# Antibody Fv variants against beta-L-arabinobiosidase

The target was beta-L-arabinobiosidase (hypBA2) from Bifidobacterium longum subsp. longum, whose residues carry no prefix here: TNVDSASKSTTNVAKDADVTGTTYAEKDTNYPAKNAVDGKTVMESFWGTKGSENKTDTLNIKFKDGKQKIDDIRLYFYQSSSSQTISGYAEPANYKLEYQKDDGTWAPIADQVRTPNYAGANYNRIQFTPVETTTIRVTFTPQAGMAVGVKEIEAYNT

The starting Fv, with heavy (H:) and light (L:) residues numbered sequentially along each chain, was: VH: QVQLVQSGAEVKKPGASVKVSCKAFGYTFTGHYLHWVRQAPGQGLEWVGWINPNSGYTNYAQKFQGRVTMTRDTSISTAYMELSRLRSDDTAVYYCARVRWGYDAFDIWGQGTMVTVSS VL: DIQMTQSPSSVSASVGDRVTIACRASQSISSYLNWYQQRPGKAPQLLIYAASSLQSGVPSRFSGSGSGTDFTLTINSLQPEDFATYYCQQSYYTPWTFGGGTKLEIK

Folding the sequences together gives this model.
């Protein structure tokens, strides 16, 4: 009866995801893409785009457990502050959320409700019409003169 | 009920500036980016840039960098586009348009503001 | 910048005809391709978003297809109100760019 029904979950399905395909592969940085999916939202654990010459950079998240139903993404940005030695980071000017369809093509995630409704300096929650997918990607447009740091991306079925 | 209402037509001389307003109705002004697109008479559409009405952050097409300034007044739900050092090829209808999250498409357009630059 | 090449630049057709308009991006834009209709003297109106999704209130005789670089707008069984100019537009990279337009005229 109820044993086969899908249930809502507080499990972050993006934790420890495969980040292969992320567009900026850091060369001499301590801020690799895997830091965005390690379950930590502290300042020392982020994917950083400082040094990237790309107009945008894309974080690619392939869920470790295969196809998942999700309706809730959480993004945690790193921003530089006077109390930190790492400079040049601010929330992005914009971010785009896509999911991969079964045929391998990408589609925008529809009907997003963002909280806050702009790219917030720290925590951002994006709720949407559920999708079933193995892979999401987020494309970031930085503010002029700044880099983007992603402390964590989480994905849930709520 | 959702609409964008723009200020009226302007006639300007070369070298002057113009400021076009765009007032939002029927939705939360700060919840959507607002873009400006222009169309010279008989020509196609050209993107000028966008503003995040909440933060005031902007992004301009390279062609307008240094001549365009986009601002807003959130207390009256109004965005502005100012274009300086006008020349005859700036003659166009200027539209503001709202972008929907996730689709990144212009789902609501203002009625347009004709700016004529002539000596 | 992404160049959007739209073809044909004009087409003459009769009520009831089927018309296909092509749009090509100079590099992949995923599915961030939108189609607009502009009637003379009016602001553009959104027809299709995300390459193939129909905007609310748009008749089902309009359809869009494609992904990556090659996109198509199809109008089945043209009606008198469909004679207008059509623009494709990419929203994947700034600056956002439009095709040159396709003017659809009554024959």
């Amino acid at each position: 009866t109820n044993v086969d029904s899908a249930s809502k979950s507080t499990t972050n399905v993006a934790k420890d995801a495969d980040v292969t395909g992320t567009t900026y592969a850091e060369k001499d940085t301590n801020y690799p893409a895997k830091n965005a999916v390690d379950g930590k939202t502290v300042m020392e654990s982020f994917w950083g785009t400082k040094g990237s010459e790309n107009k945008t950079d894309t974080l690619n998240i392939k869920f470790k457990d295969g196809k998942q139903k999700i309706d809730d993404i959480r993004l945690y940005f790193y921003q530089s502050s006077s109390s930190q030695t790492i400079s040049g980071y601010a929330e992005p000017a914009n971010y785009k959320l896509e999911y991969q369809k079964d045929d391998g093509t990408w589609a925008p995630i529809a009907d997003q409700v963002r909280t806050p409704n702009y790219a917030g300096a720290n925590y951002n929650r994006i709720q949407f019409t559920p999708v079933e997918t193995t892979t999401i990607r987020v494309t970031f447009t930085p503010q002029a003169g700044m880099a983007v740091g992603v402390k964590e991306i989480e994905a849930y079925n709520t | 009920q959702v609409q964008l209402v723009q200020s009226g037509a302007e006639v300007k001389k070369p070298g002057a500036s113009v400021k076009v307003s765009c007032k939002a109705f029927g939705y939360t002004f700060t919840g959507h980016y607002l873009h400006w697109v222009r169309q010279a008479p008989g020509q196609g559409l050209e993107w000028v840039g966008w503003i995040n009405p909440n933060s005031g952050y902007t992004n301009y097409a390279q062609k307008f960098q240094g001549r365009v300034t986009m601002t807003r007044d959130t207390s009256i739900s109004t965005a502005y586009m100012e274009l300086s050092r006008l020349r005859s090829d700036d003659t166009a209808v200027y539209y503001c348009a709202r972008v929907r999250w996730g689709y990144d498409a212009f789902d609501i357009w203002g009625q347009g503001t004709m700016v004529t630059v002539s000596s | 910048d992404i160049q959007m090449t739209q073809s044909p630049s004009s087409v003459s057709a009769s009520v009831g005809d089927r018309v296909t308009i092509a749009c090509r991006a100079s590099q992949s834009i995923s599915s961030y391709l939108n189609w607009y209709q502009q009637r003379p003297g009016k602001a553009p109106q959104l027809l299709i978003y995300a390459a193939s999704s129909l905007q609310s209130g748009v008749p089902s005789r309009f359809s869009g297809s494609g992904s990556g670089t090659d996109f198509t707008l199809t109008i089945n069984s043209l009606q008198p109100e469909d004679f207008a100019t059509y623009y494709c537009q990419q929203s994947y990279y700034t600056p956002w760019t439009f095709g040159g337009g396709t003017k659809l005229e009554i024959k």

Binding was never measured; all structures and outcomes here are computed predictions.

## H:Y57->D + L:T94->R

What happened to predicted binding with this pair was that it fell sharply below that of the starting design, the initial reference. H:Y57, in CDR-H2, had rested against A93 and Q143 and hydrogen-bonded to the A144 backbone, while L:T94, in CDR-L3, had only grazed K55. The variant had no reliable pose, so neither new side chain could be interpreted.

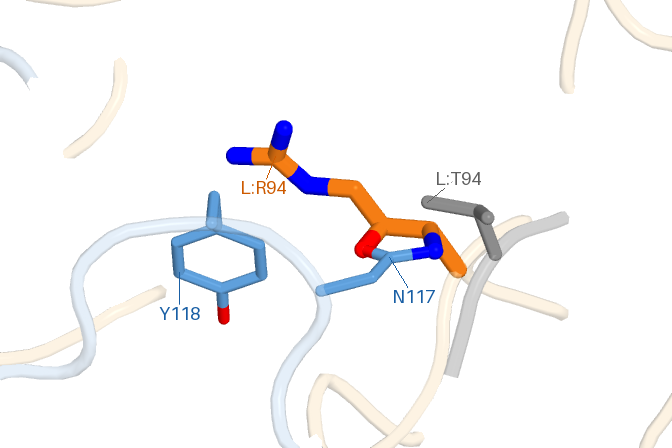
L:T94->R with target N117 and Y118, the old binder overlaid on the new pose (old side chain gray, new orange, target blue). Only one of the repeated predictions is pictured each time, with dashes for its possible hydrogen bonds; the discussion ignores those that don't recur across predictions.

## H:Y57->D + H:W101->Y

These replacements greatly weakened predicted binding. Besides losing the ring at H:57, the variant had a smaller aromatic in CDR-H3, where H:W101 had leaned on R114. Again the Fv could not be placed with confidence, and the reference stood.

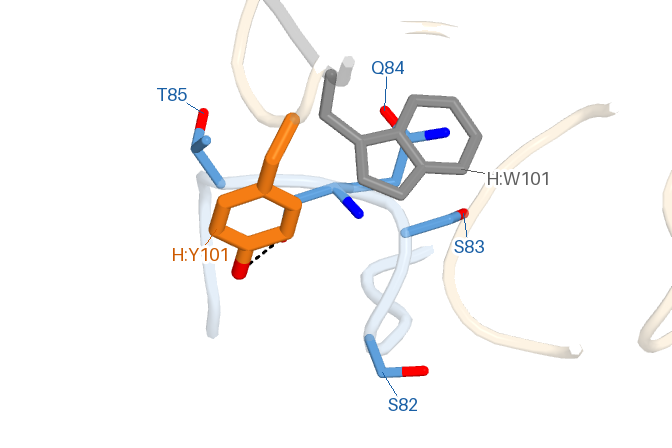
H:W101->Y with target S82 through T85, the old binder overlaid on the new pose.

## H:Y57->D + L:S30->N

This pair was predicted to be strongly unfavorable for binding. L:S30, in CDR-L1, had hydrogen-bonded to E98, but the new pose was too uncertain to show whether asparagine could do likewise. Suspicion fell on the aspartate shared by the variants so far, although it had not been tested alone.

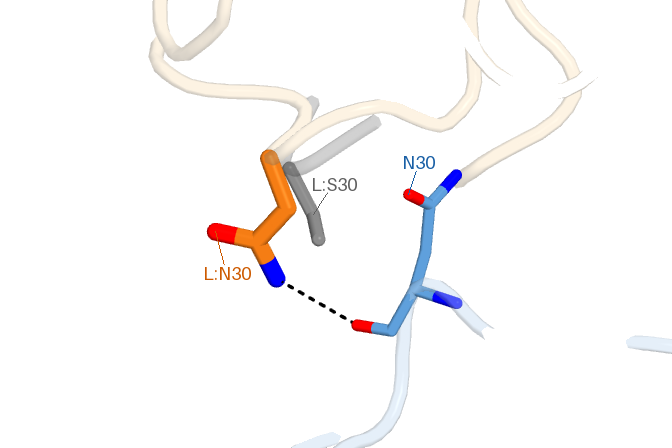
L:S30->N with target N30, the old binder overlaid on the new pose.

## H:H32->Y + H:Y57->D

Versus the reference, this variant was predicted to bind worse, though less drastically. In CDR-H1, H:Y32 brushed N117, where histidine had lacked a steady partner, and L:S31 gained contact with P108. H:D57 only skimmed Q143, having lost A93 and the A144 hydrogen bond. A short carboxylate probably could not cover the surface that tyrosine had, a cost this background did not absorb.

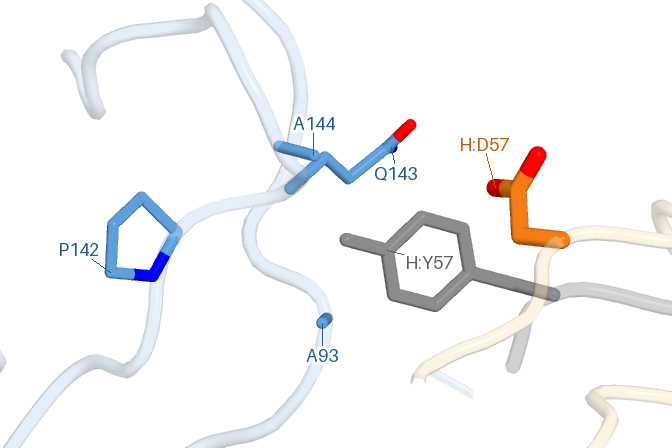
H:Y57->D with target A93, P142, Q143 and A144.

## L:Y92->W + L:T94->Y

These CDR-L3 replacements improved predicted binding, and the variant became the reference. L:W92 gave up the tyrosine's hydrogen bond to R137 and lay against K96 and E98. L:Y94 settled against T141, whereas threonine had merely grazed K55, and L:S31 picked up P108. Larger rings plausibly buried more surface, including the methylenes of lysine and glutamate, but this variant could not divide the credit.

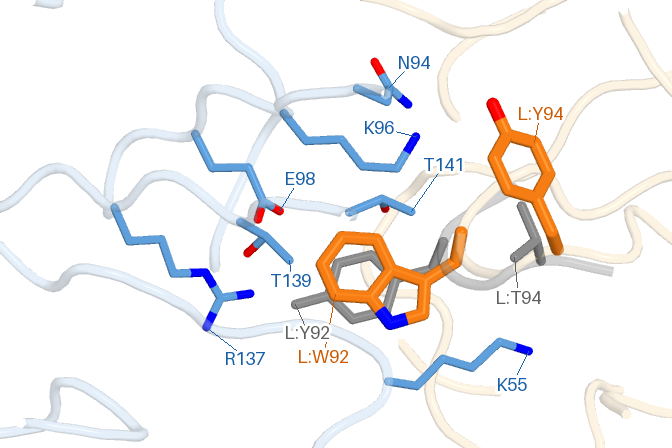
L:Y92->W + L:T94->Y with target K55, K96, E98, R137 and T141.

## L:Q27->E + L:S53->R + L:W96->Y

With these replacements, predicted binding went down. L:27, in CDR-L1, had no steady contact as either residue. The other positions, previously unengaged, found partners: L:R53 in CDR-L2 formed a salt bridge with D111, and L:Y96 in CDR-L3 brushed N94 and K96.

However, the pose shifted. H:G31 and H:Y33 reached A119, but H:Y33 traded its hydrogen bond to A93 for packing, H:N54 left Y118, and H:Y103 left A110. The rearrangement may have cost more than the salt bridge supplied.

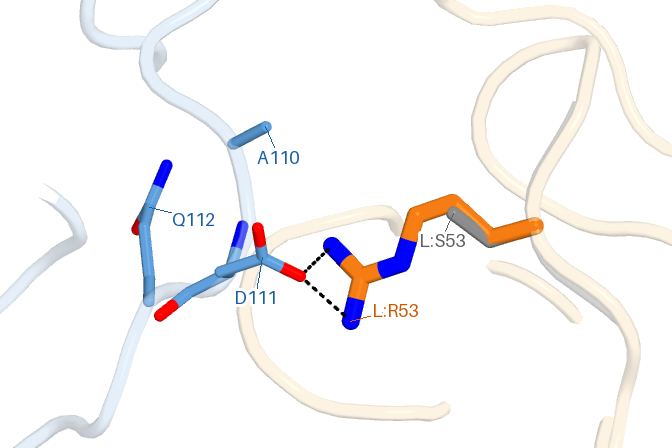
L:S53->R with target A110, D111 and Q112, the old binder overlaid on the new pose.

## H:Y57->D + L:Y94->T

This pair had essentially no effect on predicted binding, and the reference was kept. H:57 lost Q143 and L:94 lost T141, with no steady contacts in exchange, so both looked dispensable here. The variant differed from the start only by H:D57 and L:W92, suggesting that the tryptophan supplied much of the earlier gain and made the aspartate tolerable.

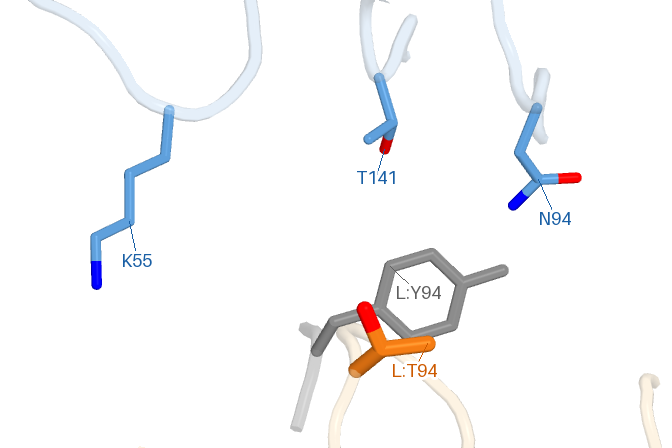
L:Y94->T with target K55, N94 and T141.

## H:Y57->N + H:G102->A + L:S53->R

This combination was highly unfavorable for modelled binding. In the reference, H:Y57 met Q143, L:S53 had no steady partner, and H:G102 in CDR-H3 lightly touched P108, Q112 and R114. An added methyl might have crowded that approach or disfavored a backbone conformation open to glycine. With three replacements and no dependable pose, the cause remained unresolved.

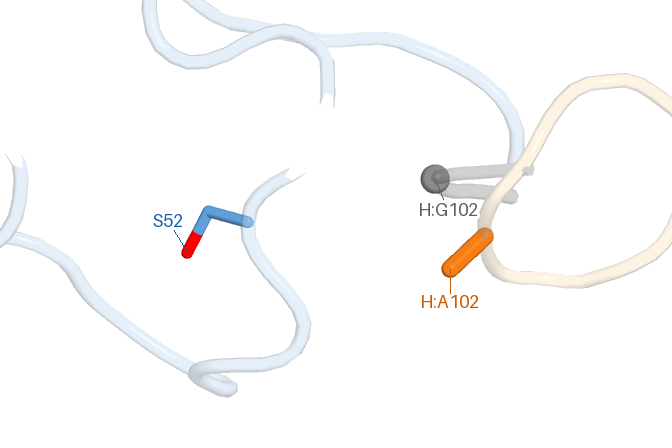
H:G102->A with target S52, the old binder overlaid on the new pose.

## H:Y57->D + L:W92->Y + L:Y94->F

Compared with the reference, this variant bound worse in the prediction. L:Y92 kept K96 but not E98, H:D57 lost Q143, and L:F94 failed to hold T141 despite its ring. H:Y103 also lost a hydrogen bond to the D111 backbone. Since losing the H:57 and L:94 contacts had been tolerated alongside L:W92, removal of the indole was the likeliest cause.

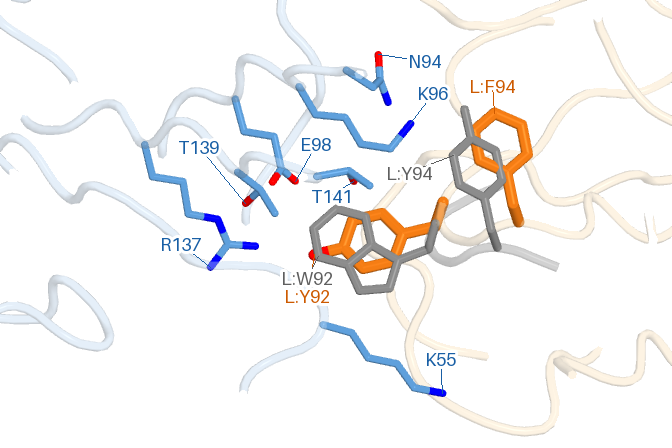
L:W92->Y + L:Y94->F with target K96, E98, R137 and T141.

## H:Y57->D + L:W92->Y + L:Y94->E

What happened to predicted binding here was that it dropped again. L:Y92 retained only K96, and neither acidic side chain found a steady partner. The H:Y103 bond to the D111 backbone disappeared, as did the L:S31 contact with P108. Similar outcomes with phenylalanine and glutamate at L:94 pointed back to the missing tryptophan, at least in the presence of H:D57.

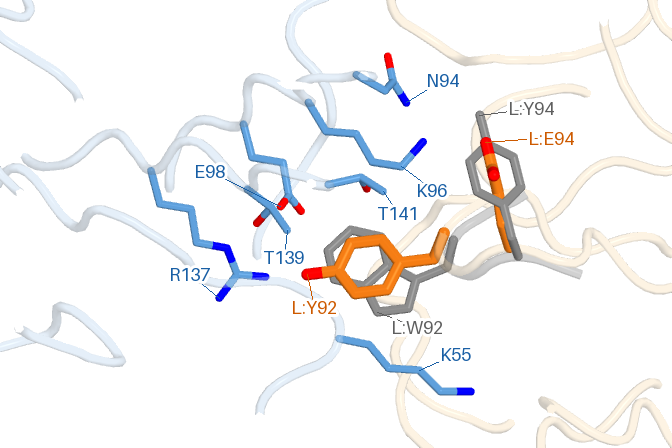
L:W92->Y + L:Y94->E with target K55, K96, E98 and T141.

## H:H32->Y + H:W101->Y

These replacements strengthened predicted binding and were carried into the new reference. H:Y32 sat against N117, giving a previously idle position a partner. H:Y101 kept the tryptophan's contacts with N117 and Y118 while releasing R114. The two tyrosines may have fitted this target loop better together, though neither was isolated. Each had earlier appeared in a poorer variant, but with H:D57 and without L:W92.

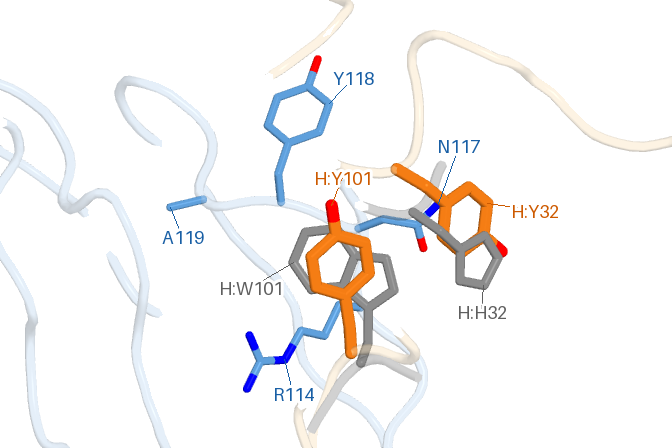
H:H32->Y + H:W101->Y with target R114, N117, Y118 and A119.

## L:Y94->N

This replacement was neutral for predicted binding and was not kept. Asparagine still reached T141, although the backbone at L:94 lost its hydrogen bond to K55. Elsewhere, H:Y57 bonded to the A144 backbone, and H:Y101 gained contact with N94 and a hydrogen bond to N117. Meanwhile H:W50 left A93, and H:Y103 left P108 and A110. These exchanges apparently balanced, and L:94 did not seem to need a ring.

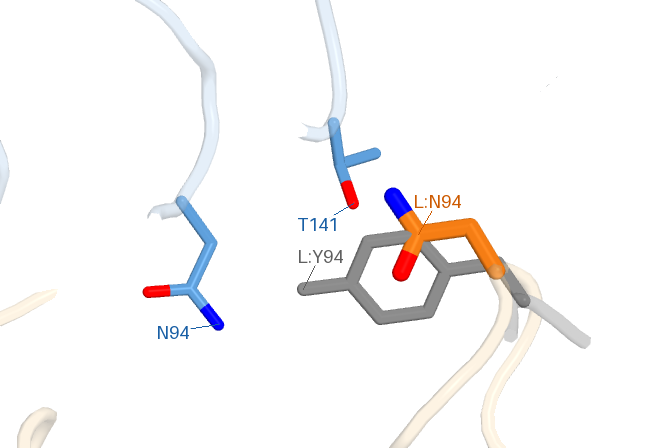
L:Y94->N with target N94 and T141.

## H:Y57->N + L:W96->Y

Versus the reference, this variant was predicted to bind better, and it took over that role. H:N57 replaced ring packing against Q143 with a hydrogen bond, a natural pairing of neutral amides. L:Y96 skimmed N94 and K96, where tryptophan had skimmed only N94.

In CDR-H3, H:Y103 exchanged A110 for Q112 and gained hydrogen bonds to the I109 and Q112 backbones, while H:D104 lost its N94 hydrogen bond and K96 salt bridge. Better seating of H:Y103 may have contributed, but neither replacement could be credited alone.

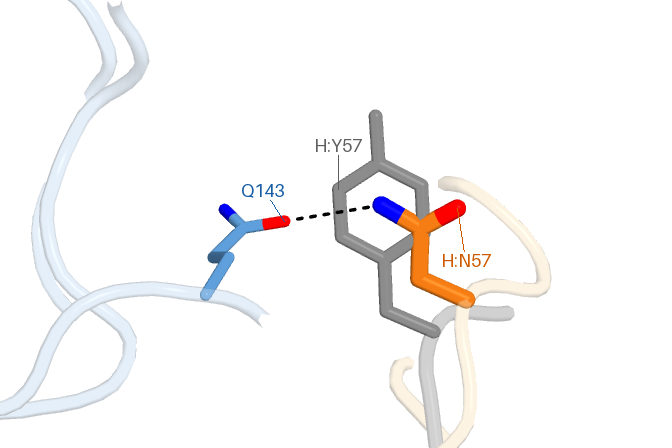
H:Y57->N with target Q143.

## H:Y103->I

With this replacement, predicted binding stayed about where it was, and the reference kept its tyrosine. Isoleucine lay against P108 and A110 but could not reproduce the hydrogen bonds to the backbones of I109, D111 and Q112. H:D104 regained N94 and K96, and L:Y32 bonded to the L97 backbone, while L:W92 lost its backbone bond to K96 and L:Y94 left T141. Nonpolar packing and the restored salt bridge may have offset the losses.

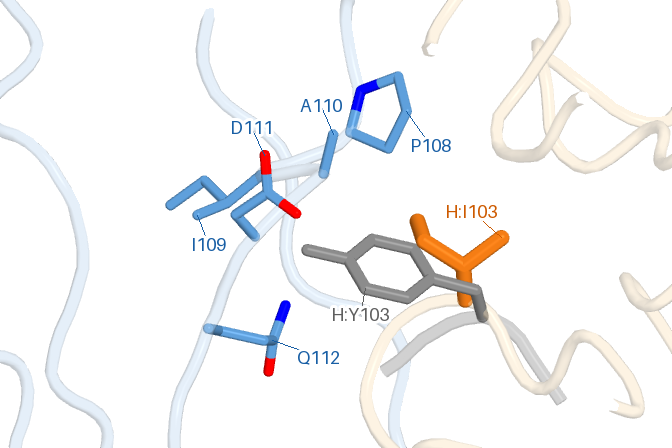
H:Y103->I with target P108 through Q112.

## The combined replacements and what the target favored

The best design carried H:H32->Y + H:Y57->N + H:W101->Y + L:Y92->W + L:T94->Y + L:W96->Y. It was predicted to bind far better than the start, with a confidently modelled interface.

Its sequence was: VH: QVQLVQSGAEVKKPGASVKVSCKAFGYTFTGYYLHWVRQAPGQGLEWVGWINPNSGNTNYAQKFQGRVTMTRDTSISTAYMELSRLRSDDTAVYYCARVRYGYDAFDIWGQGTMVTVSS VL: DIQMTQSPSSVSASVGDRVTIACRASQSISSYLNWYQQRPGKAPQLLIYAASSLQSGVPSRFSGSGSGTDFTLTINSLQPEDFATYYCQQSWYYPYTFGGGTKLEIK

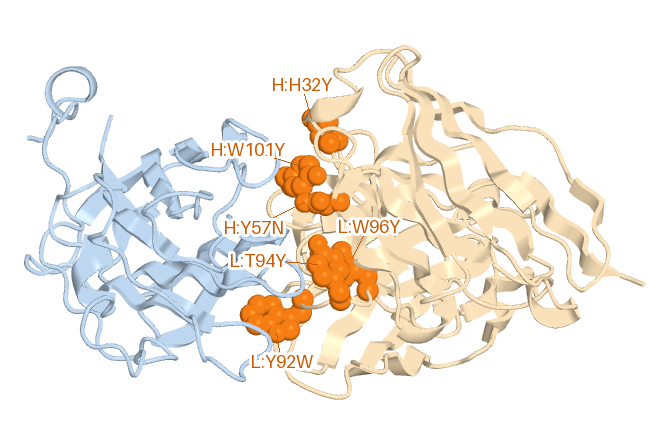
The whole final complex, with the target pale blue, the binder pale orange and side chains that differ from the start as orange spheres.

The predictions favored broad aromatic side chains over the target strand bearing K96 and E98. Tryptophan at L:92, which finished against K96 and T139, had the best support, with L:Y32 covering K96, E98 and P108 and L:S30 hydrogen-bonding to E98. Nearby, L:Y93 lay against K55, T56 and T141. In the heavy chain, the predictions favored paired tyrosines at H:32 and H:101 against the N117 and Y118 loop, and an amide at H:57 facing Q143, introduced together with L:Y96.

Other positions were more permissive. L:94 accepted smaller polar residues when L:W92 was present, and H:103 accepted either tyrosine or isoleucine against P108.

The predictions argued against aspartate at H:57 without L:W92, and more tentatively against alanine at H:102 and arginine at L:53, which appeared only in combinations. A salt bridge alone was a poor guide: one variant gained one and fared worse, while another lost one and fared better.